A leucine at the end of a helix was the landmark of this site on the DksA-type zinc finger protein from Agarivorans. Just beyond it ran a loop rich in cysteines and acidic residues, and the starting nanobody lay across both helix and loop.

Target sequence: MEFRDYQLRLTQQLEQLKSEIISILTASEKTSLKLTADKLQSLTNEELIDQALKLQLSELTTQLKQLQRVDAALCQIDLGLYGLCSDCEEEIEIGRLENDPSTQRCQRCSDKHRMFKRRESFAL

Starting nanobody: EVQLVESGGGLVQPGRSLTLSCAASGFTFSRYPMGWYRQAPGKQRELVAAISRKRTNYADSVKGRFTISRDNAKNSIYLQMNSLRPEDTALYYCAARDIPAALLYWGQGTQVTVSS

In silico complex, binder last:
């Protein structure tokens, strides 16, 4: 799959995440979150990514984590450095990128990260 | 706070060389990809060169003439510009991203003017 195809898929993921973030905030009972949704609707994609990642809103934890991955991948494409593992900088396996173009870790580093989380859970 | 300070711009004759520097502070320098962008009057900002820990990338228009390098001890990146052309005239920006956090930082820019 060519970089242009990954860029298109990532842009589609970004548009989906924008819609999800705005929908969640608009559905909130809190007026402050509804006002935030109105503000985000008026932003360009670049402005929205920048502002949304700064909000640190717990209601959006899942969406903001995925937004970070999508933005990082788009930035890596722009820099001409797409497809490198964030931990070791070796090439991410093609199959992982084809499955999810926002993938940030190769299989080895992903497995290492997962095993670390399991140890911390049992150490309680 | 993150700060990026470019220097080394100036007026040079075609065919000459110039070295740009970007000093960084306020983040863990060695972990982040950095790059040089440029913007000529009336044009969109474009990538010139990027550097990560193991990789470099160059715009086609500067390959073979420009070299990006990194000095982690000095928290700096450099752009060596050889065989300068009038088309290289632009405001040059240093940029960094905190991947995976996706924060983008820019310097204020340094002007490069290539003219007789």
């Amino acid at each position: 799959m060519e970089f242009r195809d990954y860029q298109l898929r990532l842009t589609q993921q970004l548009e989906q995440l924008k819609s999800e973030i705005i929908s969640i905030l608009t559905a909130s009972e809190k007026t402050s979150l509804k006002l935030t949704a109105d503000k985000l609707q008026s932003l360009t994609n670049e402005e929205l990514i920048d502002q949304a990642l700064k909000l640190q809103l717990s209601e959006l934890t899942t969406q903001l984590k995925q937004l970070q991955r999508v933005d990082a991948a788009l930035c890596q494409i722009d820099l001409g450095l797409y497809g490198l593992c964030s931990d070791c900088e070796e090439e991410i396996e093609i199959g992982r990128l084809e499955n999810d173009p926002s993938t940030q870790r190769c299989q080895r580093c992903s497995d290492k990260h997962r095993m670390f989380k399991r140890r911390e859970s049992f150490a309680l | 706070e993150v700060q990026l300070v470019e220097s080394g711009g100036g007026l040079v004759q075609p065919g000459r060389s110039l070295t740009l520097s970007c000093a960084a502070s306020g983040f863990t320098f060695s972990r982040y990809p950095m790059g040089w962008y440029r913007q000529a009057p009336g044009k969109q900002r474009e990538l010139v060169a990027a550097i990560s820990r193991k990789r470099t990338n160059y715009a086609d228009s500067v390959k073979g003439r420009f070299t990006i390098s990194r000095d982690n001890a000095k928290n700096s990146i450099y752009l060596q510009m050889n065989s300068l052309r009038p088309e290289d005239t632009a405001l040059y920006y240093c940029a960094a991203r905190d991947i995976p956090a996706a924060l983008l930082y820019w310097g204020q820019g340094t002007q490069v003017t290539v003219s007789s």

Every structure and binding effect here was inferred by computation, and none was measured. Residues are numbered sequentially along each chain, without an antibody scheme.

That leucine, the target's Leu79, sat against the binder's framework residues Tyr37 and Leu47 and against Ala50 of CDR2. Further along, CDR2 met the acidic loop around the target's Glu89, while CDR3 rested on the helix. Each mutant carried one or more swaps in the best nanobody so far, which I call the baseline.

## Alanine at 52

With alanine in place of Ser52, the target was predicted to be held about as tightly as before. This CDR2 serine had hydrogen-bonded to the target's Glu89, whereas alanine only grazed Glu89 and Leu81. The salt bridge from the binder's Lys54 to the target's Glu90 also went, yet neither loss seemed costly. The baseline kept serine.

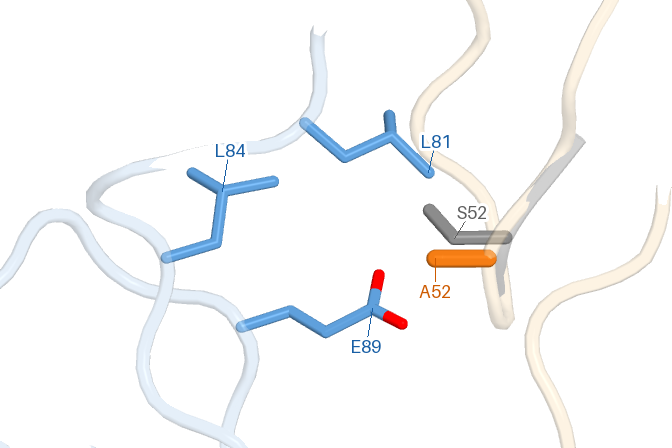
Alanine in place of Ser52, with the old side chain gray, the new one orange, and the target's Leu81, Leu84 and Glu89 blue. Only one of the repeated predictions is pictured each time, with dashes for its possible hydrogen bonds; a bond that most other predictions lack is treated as absent in the text.

## Serine at 57

With serine in place of Asn57, the mutant ranked below the baseline in predicted binding. The CDR2 asparagine had hydrogen-bonded to the backbone of the target's Leu79 and lain against Gly80. Serine may be too short to reach, but the mutant could not be placed reliably enough to tell.

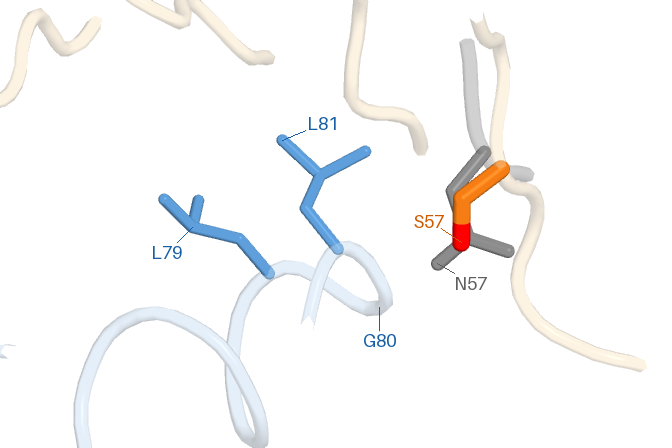
Serine in place of Asn57, near the target's Leu79, Gly80 and Leu81.

## Swaps at 52, 53 and 57

When glycine in place of Ser52, histidine in place of Arg53 and threonine in place of Asn57 were modelled together, the complex was destabilized. The original CDR2 side chains had hydrogen-bonded to the target's Glu89 and the backbones of Asp87 and Leu79, respectively. No dependable structure emerged, and no single swap could be blamed.

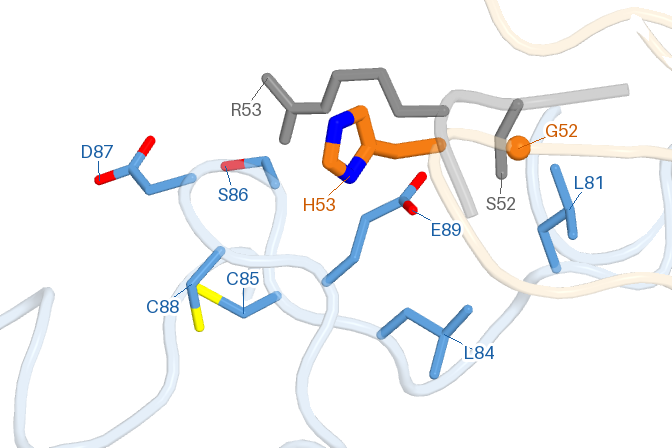
Histidine in place of Arg53 and glycine in place of Ser52, beside the target's loop from Leu84 to Glu89.

## Swaps at 54, 97 and 101

Asparagine in place of Lys54, asparagine in place of Arg97 and isoleucine in place of Ala101 together appeared to compromise predicted binding. Lys54 and Arg97 had formed salt bridges with the target's Glu90 and Asp71, while Ala101 had only brushed its Leu53 and Gln68. Losing positive charge may have mattered, but the swaps were confounded and the new contacts uncertain.

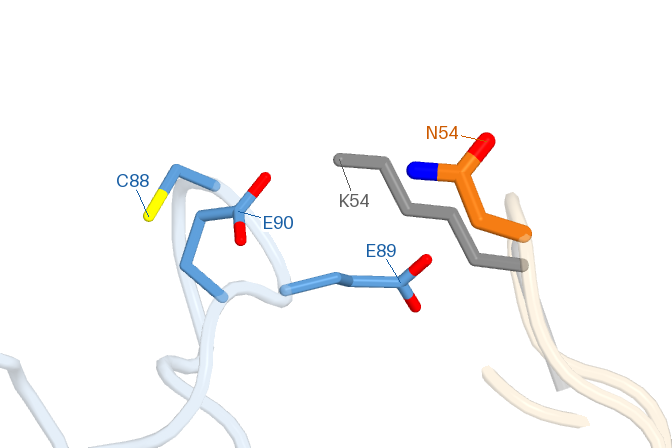
Asparagine in place of Lys54, beside the target's Cys88, Glu89 and Glu90.

## Phenylalanine at 54

Phenylalanine was tried in place of Lys54, and modelled binding dropped. Besides pairing with the target's Glu90, this CDR2 lysine had hydrogen-bonded to the Cys88 backbone and, through its own backbone, to Glu89. A phenyl ring offers neither charge nor a hydrogen-bond donor, a plausible cause, though its position was unresolved.

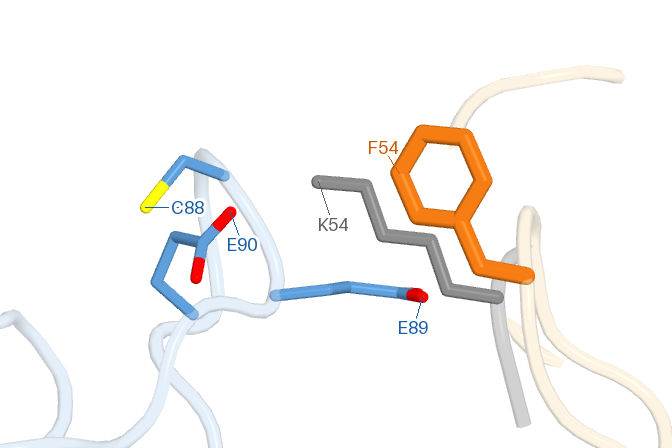
Phenylalanine in place of Lys54, with the target's Cys88, Glu89 and Glu90.

## Asparagine at 54

Given only asparagine in place of Lys54, the nanobody was expected to hold the target more weakly. The complex had no trustworthy geometry, but polarity alone was evidently insufficient. Engaging the target's Cys88 backbone and Glu90 probably took lysine's length and charge.

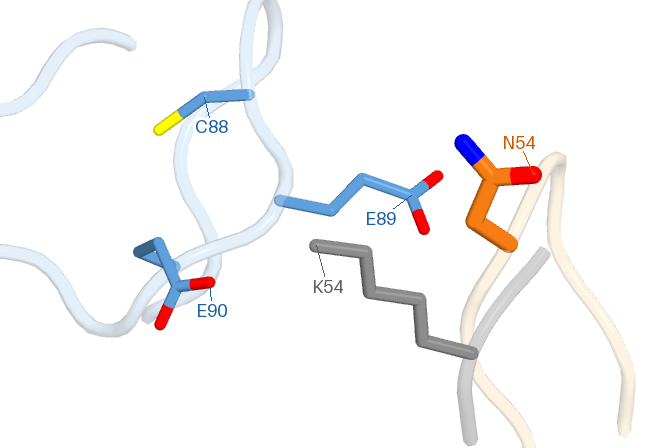
Asparagine in place of Lys54, near the target's Cys88, Glu89 and Glu90.

## Serine at 53

With serine in place of Arg53, predicted binding fell below the baseline's. This CDR2 arginine had lain along the target's Glu89 and hydrogen-bonded to the Asp87 backbone. Serine could in principle keep the main-chain bond to Glu89 but presumably lacked the reach for the rest; its contacts could not be established.

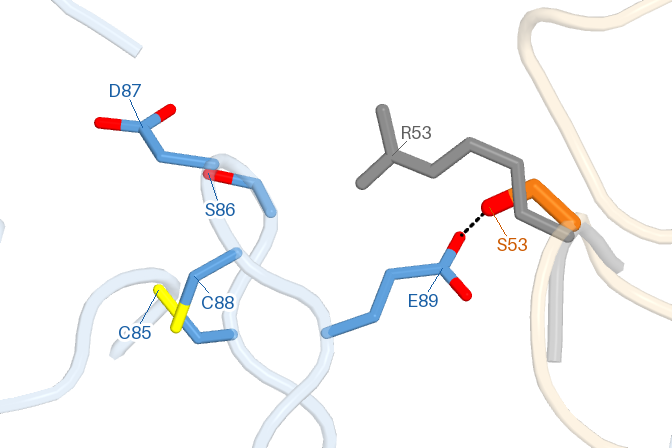
Serine in place of Arg53, facing the target's loop from Cys85 to Glu89.

## Lysine at 50

When lysine in place of Ala50 was modelled, the complex was severely destabilized. Alanine's methyl group, at the start of CDR2, had nestled against the target's Leu79. The mutant found no convincing fit, and I suspect this snug, nonpolar spot could not accommodate a long, charged side chain.

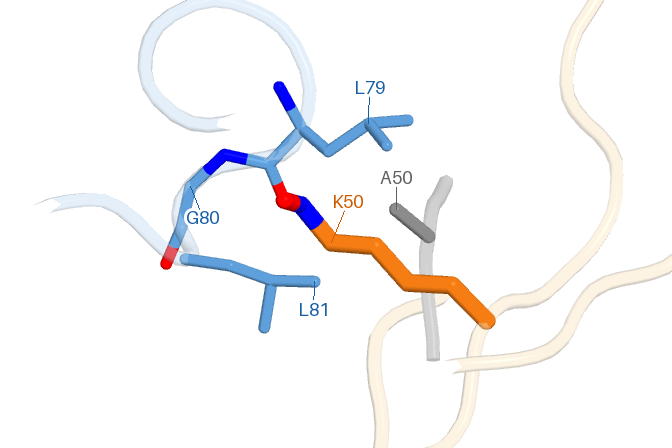
Lysine in place of Ala50, with the target's Leu79, Gly80 and Leu81.

## Tyrosine at 52

In the calculations, tyrosine in place of Ser52 appeared to compromise binding. Tyrosine keeps a hydroxyl but carries it much farther out, so it probably could not reproduce serine's hydrogen bond to the target's Glu89. Where the ring went remained unclear.

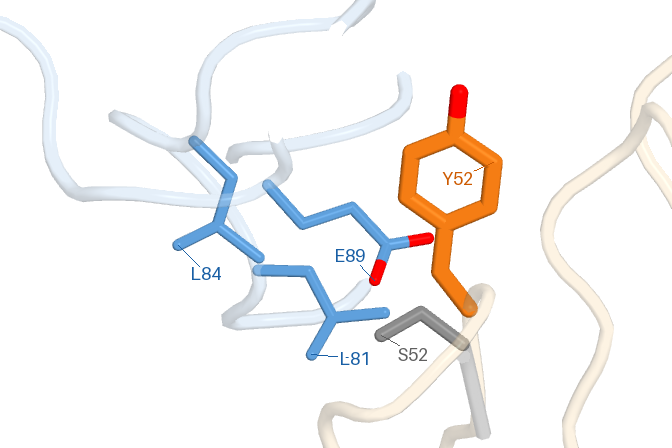
Tyrosine in place of Ser52, near the target's Leu81, Leu84 and Glu89.

## Swaps at 54, 57 and 99

Tyrosine in place of Lys54, glutamine in place of Asn57 and alanine in place of Ile99 were tried together, and modelled binding dropped steeply. At stake were the salt bridge to the target's Glu90, the hydrogen bond to its Leu79 backbone, and CDR3's contact with its Ala72 and Gln76. No reliable complex formed, and the damage could not be apportioned.

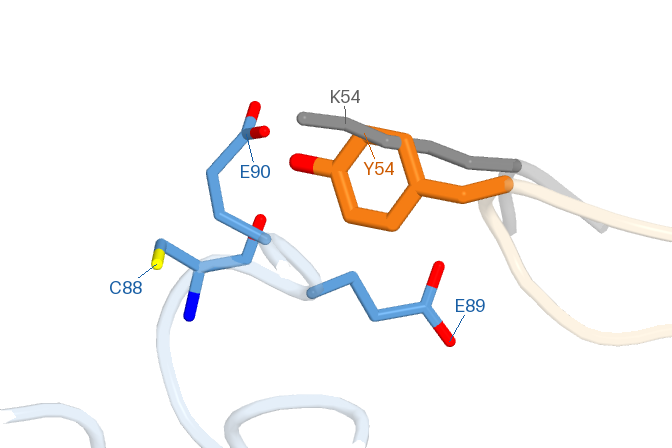
Tyrosine in place of Lys54, with the mutant laid onto the baseline's pose beside the target's Cys88, Glu89 and Glu90.

## Valine at 52

Had valine been adopted in place of Ser52, the predicted hold on the target would have been far weaker. Losing the hydrogen bond to the target's Glu89 could hardly explain this, since alanine had lost it harmlessly. Branching close to the backbone may have crowded the CDR2 turn, although no firm structure confirmed that.

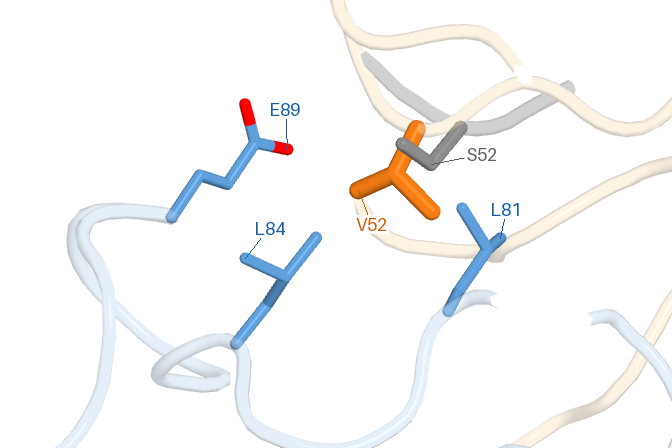
Valine in place of Ser52, with the target's Leu81, Leu84 and Glu89.

## Swaps at 33, 102 and 104

With tyrosine in place of Pro33, glycine in place of Ala102 and methionine in place of Leu104, the mutant ranked above the baseline in predicted binding. In CDR1, proline had scarcely reached the target's Leu79 and Leu81, whereas tyrosine settled against both and against Gln76. In CDR3, glycine gave up most of alanine's contact with the target's Asp71, and methionine brushed its Cys75 where leucine had made no lasting contact. The ring plausibly filled a gap, but no swap was tested alone. All three were carried forward.

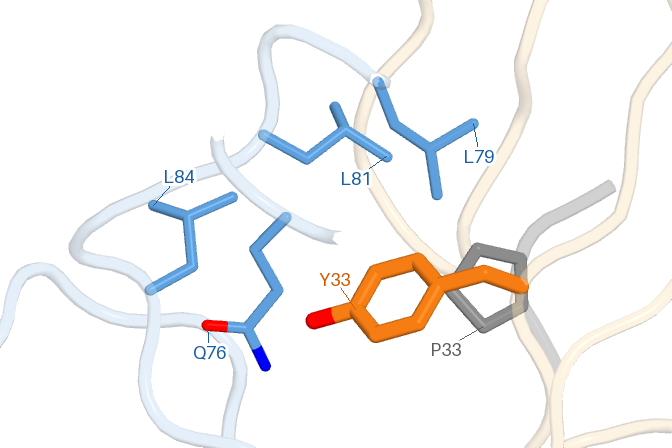
Tyrosine in place of Pro33, with the target's Gln76, Leu79, Leu81 and Leu84.

## Swaps at 52, 100 and 102

When arginine in place of Ser52, valine in place of Pro100 and glutamate in place of Gly102 were modelled, the complex was destabilized. Arginine made a salt bridge with the target's Glu89 and a hydrogen bond to its Ser86 backbone, and the binder's Tyr33 and Arg55 gained hydrogen bonds too. Positions 100 and 102 stayed marginal. The contacts did not readily explain the result, though Lys54 lost its salt bridge and the new glutamate may have been repelled by the target's Asp71.

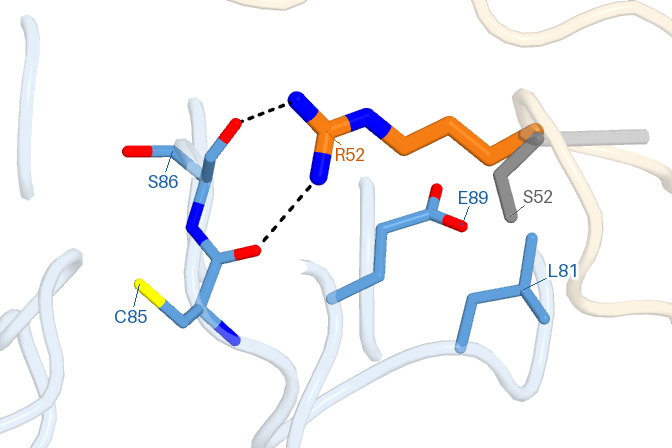
Arginine in place of Ser52, near the target's Leu81, Cys85, Ser86 and Glu89.

## Phenylalanine at 57

Phenylalanine in place of Asn57 appeared to weaken computed binding. The ring still leaned on the target's Leu79 and Gly80 but could not hydrogen-bond to the Leu79 backbone. Together with the serine result, this suggested a need for a donor of the right length.

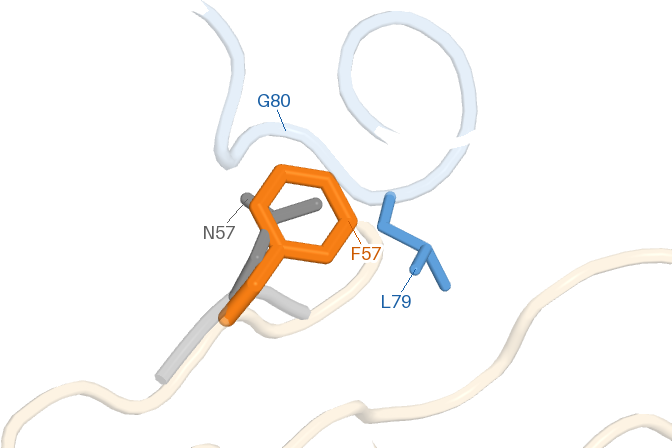
Phenylalanine in place of Asn57, beside the target's Leu79 and Gly80.

## Leucine at 100

Leucine was tried in place of Pro100, and modelled binding rose. Proline had only skimmed the target's Gln68, while leucine rested against its Gln104, and the binder's Arg55 gained a hydrogen bond to the target's Glu89 backbone. Greater reach and a less constrained CDR3 backbone may both have helped. Leucine joined the baseline.

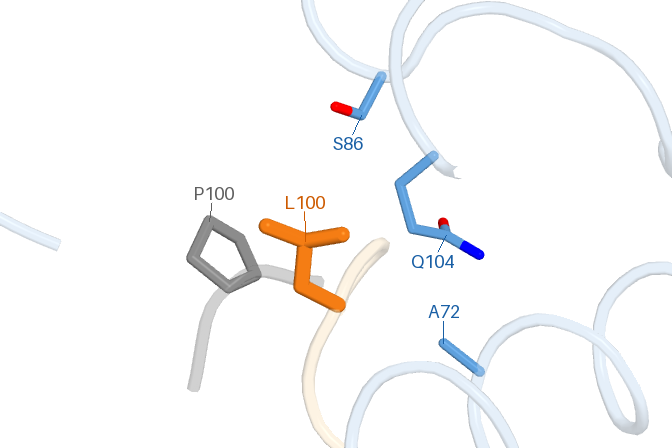
Leucine in place of Pro100, with the target's Ala72, Ser86 and Gln104.

## Leucine at 55

With leucine in place of Arg55, the target was expected to be held more weakly. Leucine preserved this CDR2 position's contact with the target's Leu84 but lost the Glu89 backbone bond and the salt bridge, by then with Glu90. A new contact between the binder's Leu100 and the target's Ser86 apparently did not compensate.

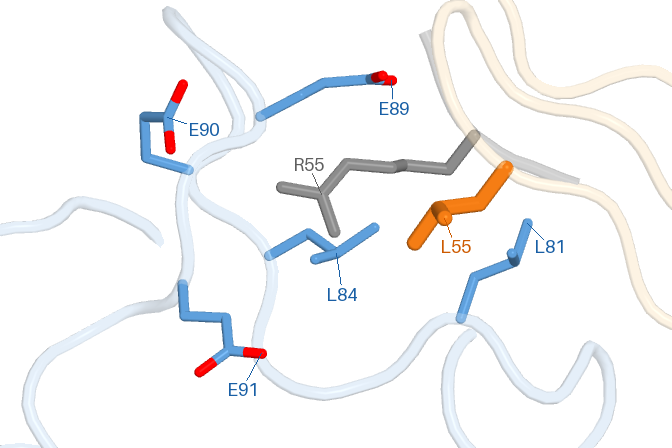
Leucine in place of Arg55, near the target's Leu84, Glu89, Glu90 and Glu91.

## Alanine at 97

With alanine in place of Arg97, the mutant ranked far above the baseline in predicted binding. This CDR3 position lost its salt bridge to the target's Asp71 but stayed against Cys75. Meanwhile the binder's Tyr37 recovered its original hold on the target's Asp78 and Leu79, hydrogen bond included. The binder's Tyr33 slipped off Leu79, and Arg53 lost its bond to the target's Asp87. My reading was that arginine's bulk had kept the framework from seating on the helix, costing more than its salt bridge earned. Alanine was carried forward.

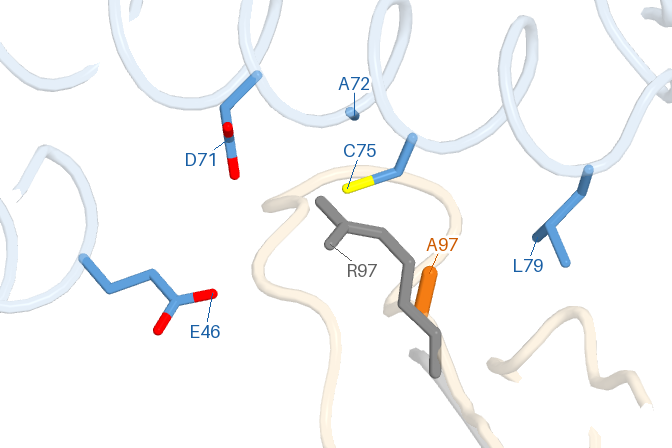
Alanine in place of Arg97, with the target's Asp71, Cys75 and Leu79.

## Tyrosine at 102

When tyrosine in place of Gly102 was modelled, the complex was strongly destabilized. Glycine had lightly touched the target's helix, and tyrosine pressed against Gln68 and Ala72 there. Although Tyr33 regained the target's Leu79, Ala97 left its Cys75, and the backbones of Ile99 and Leu100 lost hydrogen bonds to its Gln76 and Gln104. The ring seemed to have levered CDR3 away.

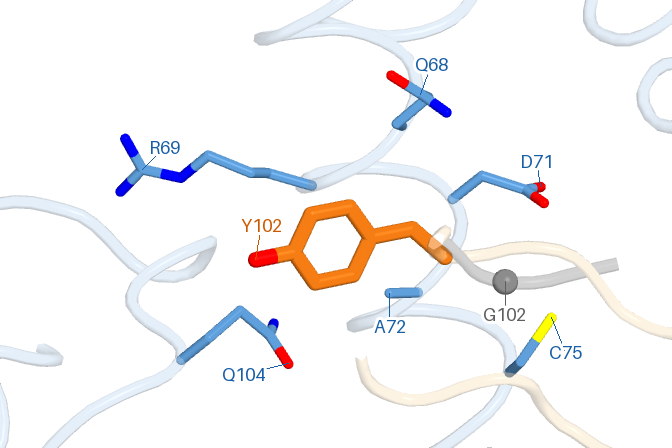
Tyrosine in place of Gly102, beside the target's Gln68, Asp71, Ala72 and Cys75.

## Leucine at 99

Leucine in place of Ile99 appeared to compromise predicted binding. Isoleucine had sat against the target's Ser86 with its backbone bonded to Gln76, and leucine only grazed both. Neighbouring CDR3 residues lost interactions with the target's Cys75, Gln104 and Gln68, although Arg53 regained its bond to the target's Asp87. Moving the branch point probably unsettled the loop, and isoleucine stayed.

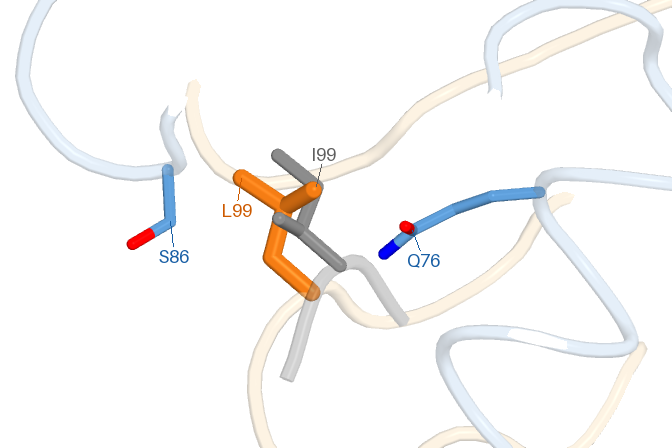
Leucine in place of Ile99, near the target's Gln76 and Ser86.

## The resulting nanobody

The best design carried Tyr33, Ala97, Leu100, Gly102 and Met104. It was predicted to bind far better than the starting nanobody, with a confidently modelled interface.

Final sequence: EVQLVESGGGLVQPGRSLTLSCAASGFTFSRYYMGWYRQAPGKQRELVAAISRKRTNYADSVKGRFTISRDNAKNSIYLQMNSLRPEDTALYYCAAADILAGLMYWGQGTQVTVSS

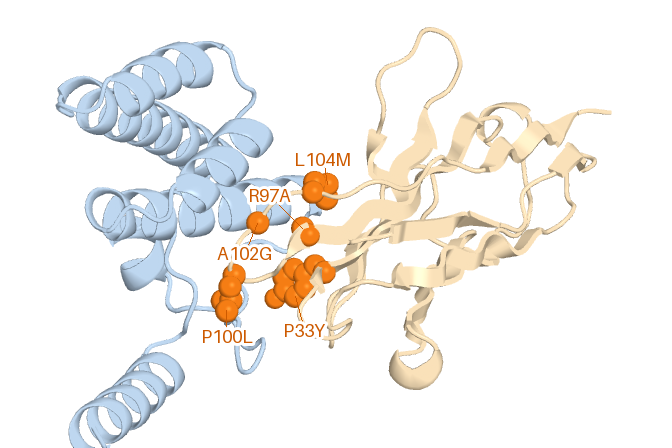
The whole final complex, with the target pale blue, the binder pale orange and the side chains that differ from the start as orange spheres.

Around the target's Leu79 and Leu81, the predictions favored a close, largely nonpolar cradle built from the binder's Tyr33, Tyr37, Leu47, Met104 and a small Ala50, with Asn57 bonding to the backbone at its edge. Facing the acidic loop, they favored long, basic side chains at binder positions 53, 54 and 55, and serine or alanine at 52.

In CDR3, fit seemed to count for more than charge pairing: the predictions preferred alanine at 97, isoleucine at 99, leucine at 100 and little bulk at 102. They argued against stripping CDR2 of its positive charges, replacing Asn57, or putting lysine at 50, valine or tyrosine at 52, or tyrosine at 102.